# Substitutions in a nanobody against a DUF465 domain-containing protein

Target, a DUF465 domain-containing protein from unclassified Acidobacteriota: MQLTQQVREFLAKNDEEFRRLYQKHQEYEQELDALAKKGFLSSEEELYVAQVKKKKLTLKDQMLVISKKYEKQIEGMA

Starting nanobody, numbered sequentially: QVQLQESGGGLVQPGGSLRLSCAASGTTISGNGMGWYRQAPGKERELVASIGPTGITIYAESVEGRFTISRDNVKNTLYLQMNSLKPEDTAMYYCRDRDTGSWGQGTQVTVSS

Predicted structure:
Amino acid sequence: MQLTQQVREFLAKNDEEFRRLYQKHQEYEQELDALAKKGFLSSEEELYVAQVKKKKLTLKDQMLVISKKYEKQIEGMA
Amino acid sequence: QVQLQESGGGLVQPGGSLRLSCAASGTTISGNGMGWYRQAPGKERELVASIGPTGITIYAESVEGRFTISRDNVKNTLYLQMNSLKPEDTAMYYCRDRDTGSWGQGTQVTVSS
Repeated sequence: MQLTQQVREFLAKNDEEFRRLYQKHQEYEQELDALAKKGFLSSEEELYVAQVKKKKLTLKDQMLVISKKYEKQIEGMA
Repeated sequence: QVQLQESGGGLVQPGGSLRLSCAASGTTISGNGMGWYRQAPGKERELVASIGPTGITIYAESVEGRFTISRDNVKNTLYLQMNSLKPEDTAMYYCRDRDTGSWGQGTQVTVSS
């Protein structure tokens, strides 16, 4: 299931746990964006990127679980 | 109870330097992911620099080469050395402990001629 920006904003306003997970996910995205703009990554940086991608996937799964609790409220936003 | 207290902000001319400090209590920052974020009025908060548990540092492209994040594990304090400041760096700067989820209250940096 995809969470649109509108749905993510709704859930972040209405669920404290979702808000915390969303903030962490956004922070990891900002780090990955910063690293992607470098022309060369060290081996340590490449390992960090892999670790962050795994953490982001876990956060996405957790956010999806929470979104199921609001399925009827968000159905009309798609 | 985790508390993060920023200091070192102020008014500075373009080309100037400032050193921000973030004193932490209620947590030990040495093994945590820590970061500096900034927010200008009407804009979203953005990453400035982060330092991971193992010491890896990451910088936003806009500050790379001008800013340096560091920490003093004995003093339990995070730093941001900001050199060659530009008007675009004007913002409220926040310390973040990414492991505990805590934010500081922020310190204002204003770069104006």

Every structure here is computed, and each binding change reflects how a prediction model scores the variant's interface rather than a measurement.

## Round 1: I58V/Y59E

What follows from shortening I58 and making its CDR2 neighbour acidic? Predicted binding is greatly reduced. Originally, I58 rests against target E31, L35 and Y48, while Y59 only grazes target A34. The variant cannot be placed reliably, so its contacts offer no explanation.

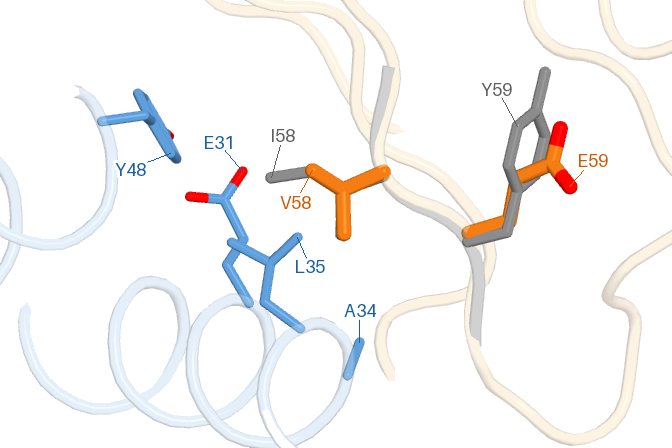
I58V/Y59E overlaid on the earlier pose, with old side chains gray, new ones orange, and target E31, A34, L35 and Y48 blue. Throughout, dashed lines are the polar contacts of just the one model drawn; the text goes by what most predictions agree on, which may be fewer bonds.

## Round 2: G52A

Does adding one methyl group to CDR2 matter? The modelled interface improves greatly. G52 has no stable contact, whereas alanine packs against target Y48. The methyl probably covers part of that ring and may also stiffen the loop. G52A becomes the running best.

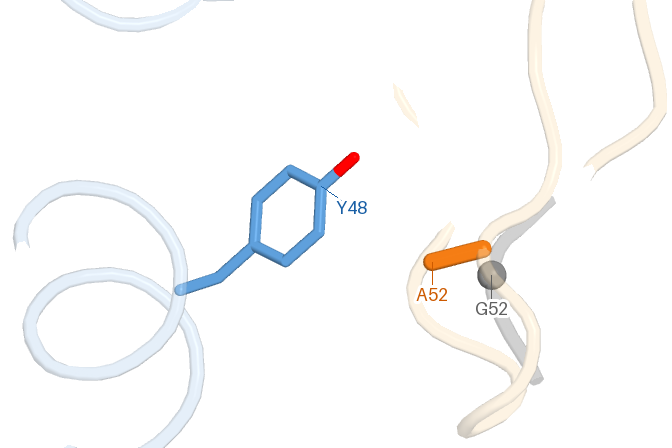
G52A beside target Y48.

## Round 3: I58F/R96Q

How does a ring at 58 fare alongside a neutral CDR3 residue at 96? The predicted loss is large. F58 trades target L35 and Y48 for Q30 and A34. Q96 loses arginine's salt bridge to target E27 and hydrogen bond to Q23. The pose shifts, and framework L47 loses its backbone hydrogen bond to target Q30. Either substitution could be responsible.

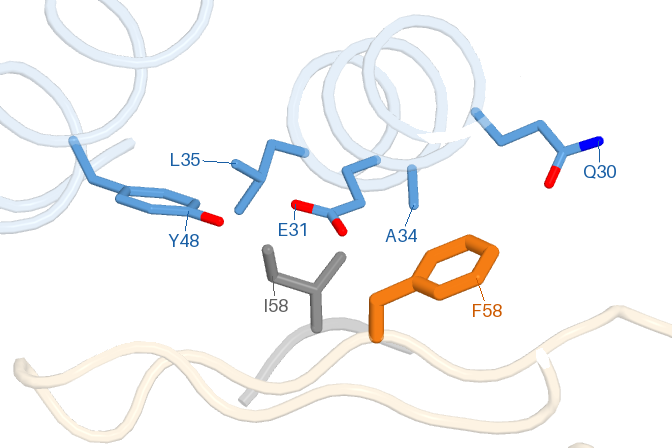
I58F with target Q30, E31, A34, L35 and Y48.

## Round 4: I58V/Y59E

What does this pair do with A52 in place? It is inferior to the running best by the score. This time a pose holds: V58 keeps target E31 and L35 but loses Y48, and E59 just brushes target A34. This round alone cannot separate the two effects.

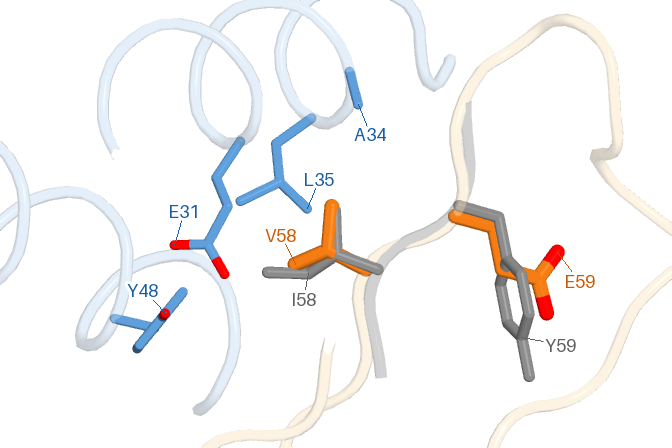
I58V/Y59E with target E31, A34, L35 and Y48.

## Round 5: I58V/Y59R

What if position 59 turns positive instead? This pair is also predicted to impair binding. V58 retains all of isoleucine's partners, but binder I56 loses target E45 and binder R98 loses target Y28. With both charges faring poorly, removing tyrosine may matter more than the charge introduced.

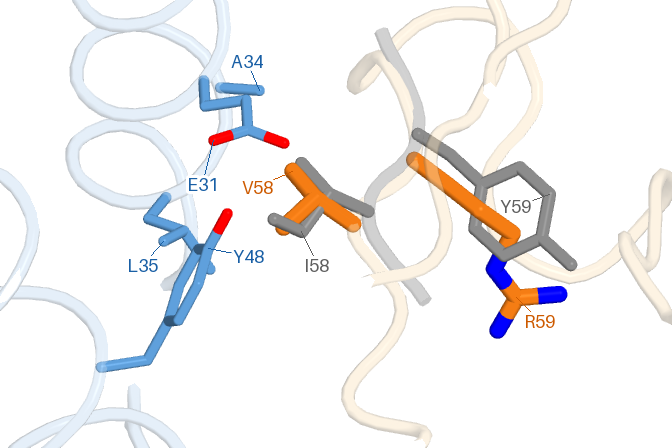
I58V/Y59R with target E31, A34, L35 and Y48.

## Round 6: R96G/R98K

Can glycine and lysine replace the CDR3 arginines? The modelled interface deteriorates sharply. G96 makes no lasting contact. K98 keeps the salt bridge to target E31 and hydrogen-bonds to Y48, but leaves E27 and Y28. Both salt bridges to target E27 disappear, a plausible cause.

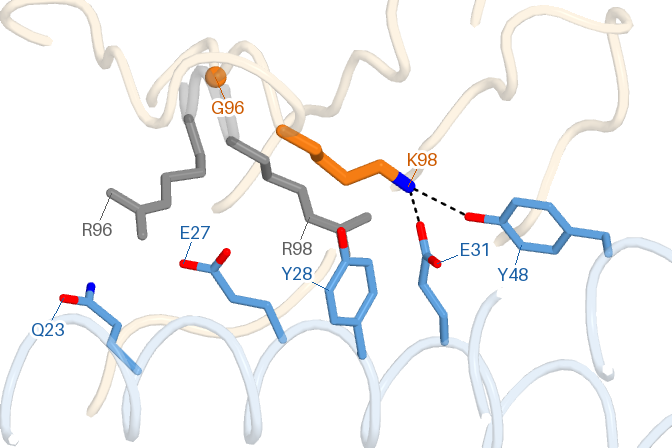
R96G/R98K with target Q23, E27, Y28, E31 and Y48.

## Round 7: T54N

How does an amide serve at CDR2 position 54? Predicted binding is essentially unchanged. T54 hydrogen-bonds to target E44 in the starting design, but with A52 present neither threonine nor asparagine holds a consistent contact. T54 stays.

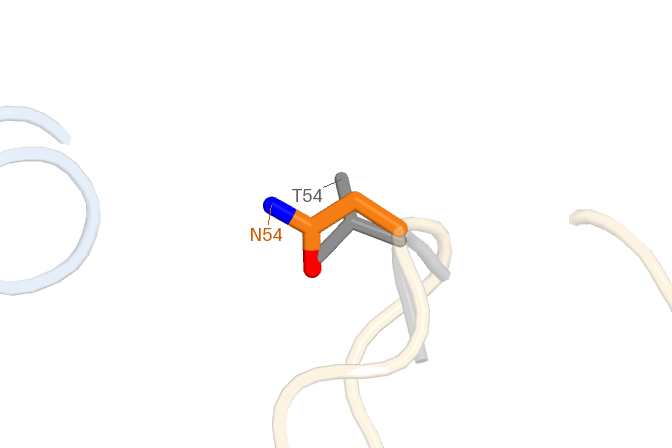
T54N, with no target residue near enough to draw.

## Round 8: I58V

What does valine at 58 do alone? The score stays about level. V58 still meets target E31 and L35, so its lost contact with target Y48 seems dispensable, as does that between binder I56 and target E45. The running best keeps I58.

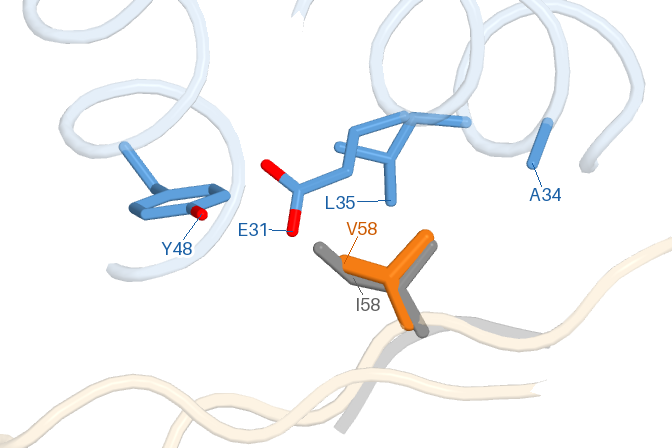
I58V with target E31, A34, L35 and Y48.

## Round 9: Y59E

And glutamate at 59 alone? Predicted binding is reduced, which points to Y59E as the liability in round 4. Both side chains merely skim target A34, so the contacts do not explain it. Tyrosine may instead support the nanobody's own structure.

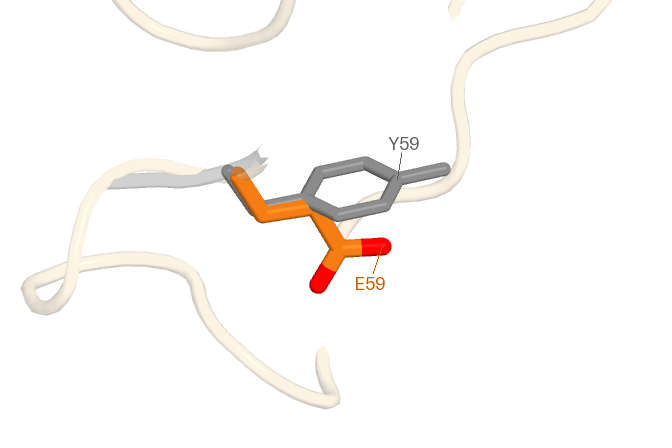
Y59E, with no target residue near enough to draw.

## Round 10: R96H

Can histidine stand in for arginine at 96? There is no appreciable predicted gain or loss. H96 gives up the bond to target Q23 and the salt bridge to E27, but hydrogen-bonds to E27 and lies against it, which apparently compensates. R96 is retained.

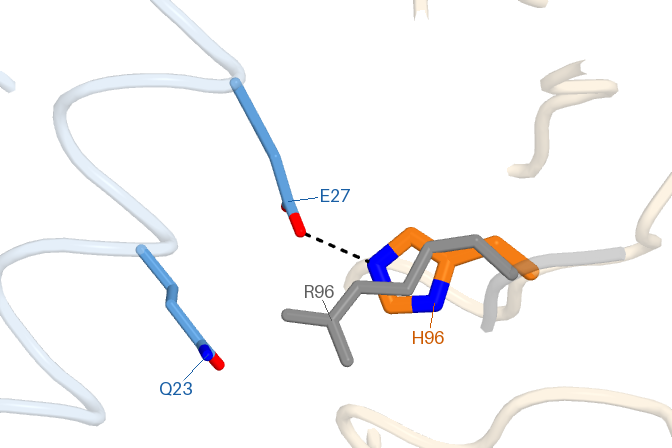
R96H with target Q23 and E27.

## Round 11: R96Y

What about a larger polar ring there? The modelled interface deteriorates. Y96 engages target E27 much as histidine does, but binder R98 now loses its salt bridge to E27 while gaining a hydrogen bond to target Y48. The cost may lie in disturbing that nearby arginine.

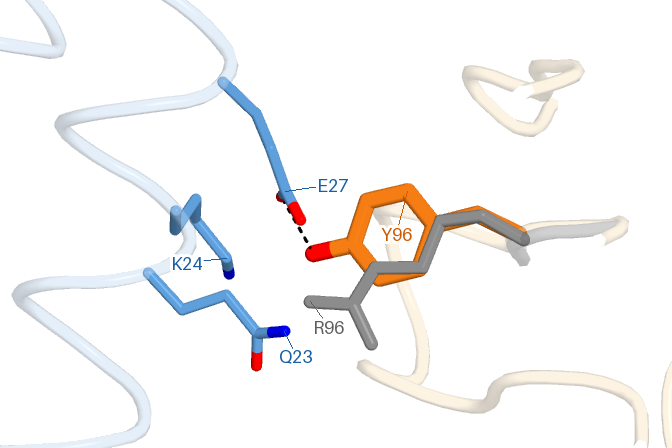
R96Y with target Q23, K24 and E27.

## Round 12: I58V/G101S

What happens when valine at 58 accompanies a serine in CDR3? The pair is predicted to improve binding. Unlike glycine, S101 hydrogen-bonds to target R20 and K24 and rests against R20. Binder R98 adds packing and a backbone hydrogen bond to target K24, while V58 keeps isoleucine's partners.

Since I58V alone is neutral, the small polar serine probably supplies the gain, though it is never tested separately. Both substitutions join G52A in the running best.

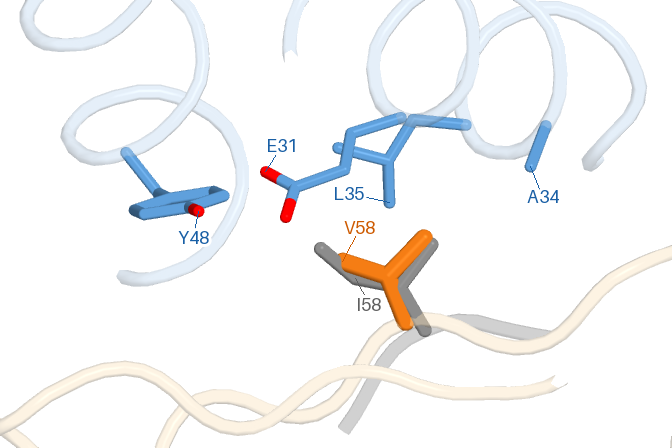
I58V with target E31, A34, L35 and Y48.

## Round 13: I56R/R98F

Suppose position 56 gains a charge and 98 loses one: what results? Predicted binding falls steeply, and no dependable pose emerges. In the running best, I56 lies against target E44, E45 and Y48, and R98 bridges target E27 and E31. Phenylalanine cannot form those salt bridges, although I56R may also contribute.

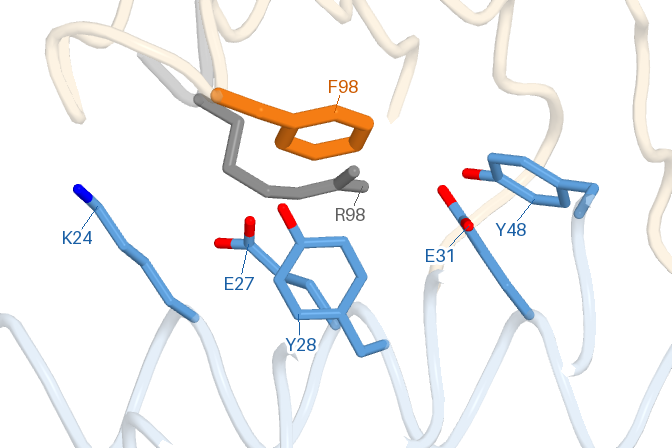
R98F overlaid on the earlier pose, with target K24, E27, Y28, E31 and Y48.

## Round 14: R98L/S101R

Can the arginine move from 98 to 101? The variant is far inferior by the score, and its placement is uncertain. Leucine cannot pair with the target's glutamates, and R101 would bring positive charge near target R20 and K24. Either could account for the loss.

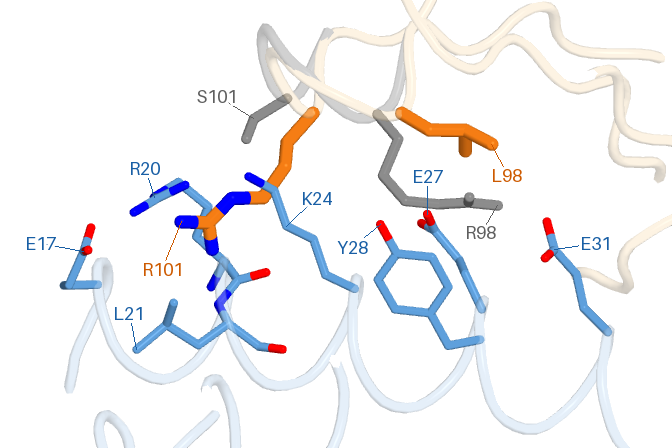
R98L/S101R overlaid on the earlier pose, with target residues including R20, K24, E27 and E31.

## Round 15: A52L/Y59W

How does CDR2 respond to larger hydrophobic side chains? The result is a large predicted loss, with no trustworthy pose. Leucine may crowd target Y48 where alanine fits, or tryptophan may disturb the site where Y59 grazes target A34. Neither effect is isolated.

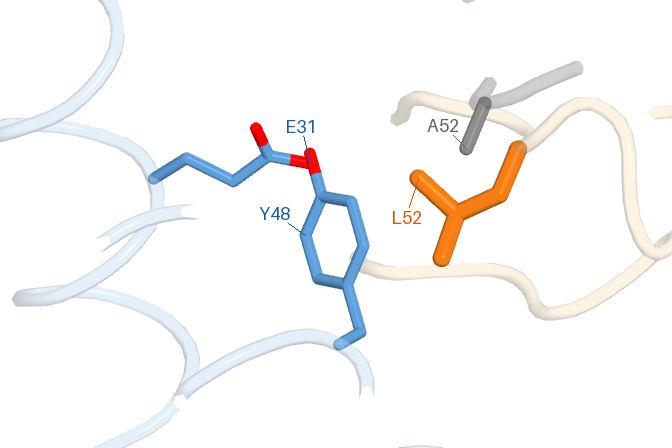
A52L with target E31 and Y48.

## Round 16: S50N/V58Y

What do an amide at 50 and a phenol at 58 bring to CDR2? They are predicted to impair binding severely, leaving the pose unresolved. S50 hydrogen-bonds to target E31, which V58 also touches, so enlarging both may overcrowd that glutamate.

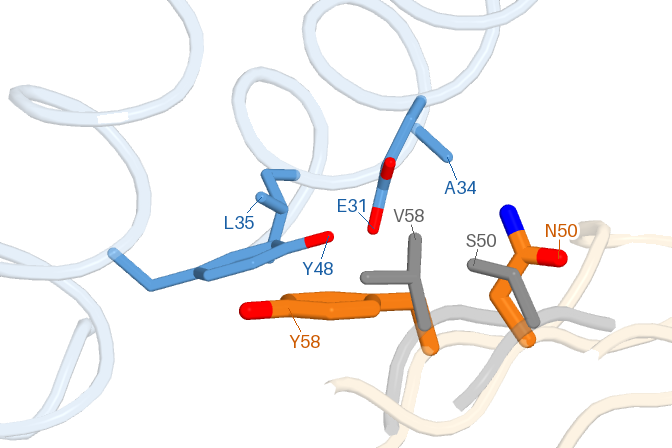
S50N/V58Y with target E31, A34, L35 and Y48.

## G52A/I58V/G101S and what the target wants

The best design overall comes from round 12: QVQLQESGGGLVQPGGSLRLSCAASGTTISGNGMGWYRQAPGKERELVASIAPTGITVYAESVEGRFTISRDNVKNTLYLQMNSLKPEDTAMYYCRDRDTSSWGQGTQVTVSS

Its interface is confidently modelled, and its predicted binding is greatly improved over the start.

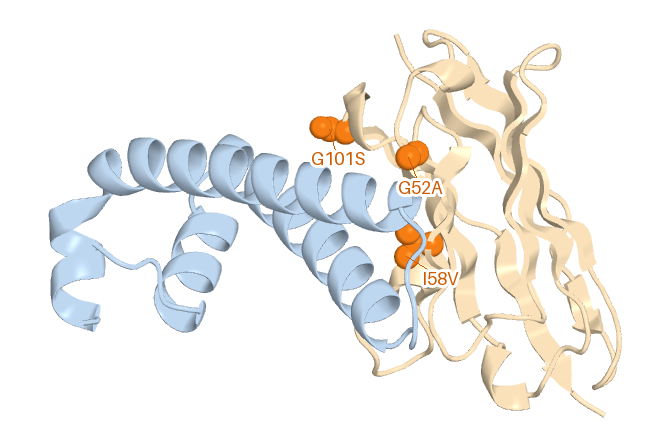
The final complex, with the target pale blue, the binder pale orange and the G52A/I58V/G101S side chains as orange spheres.

The predictions favor positive or hydrogen-bonding partners for the target's helical E27 and E31: binder R98 spanning both, arginine or histidine at 96 for E27, and S50 for E31. They also favor a small polar serine at 101, facing target R20 and K24.

Around target L35 and Y48, modest hydrophobic side chains score best: alanine at binder position 52, and isoleucine or valine at 58, alongside I56. In the framework, Y37 contacts target E27, L47 meets target Q30 and E31, and E61 forms a salt bridge with target K37, though no round tests these positions.

The predictions disfavor replacing binder Y59 or placing tyrosine at 96. On the evidence of paired substitutions only, they also argue against removing R98 or adding bulk at 50, 52 or 58.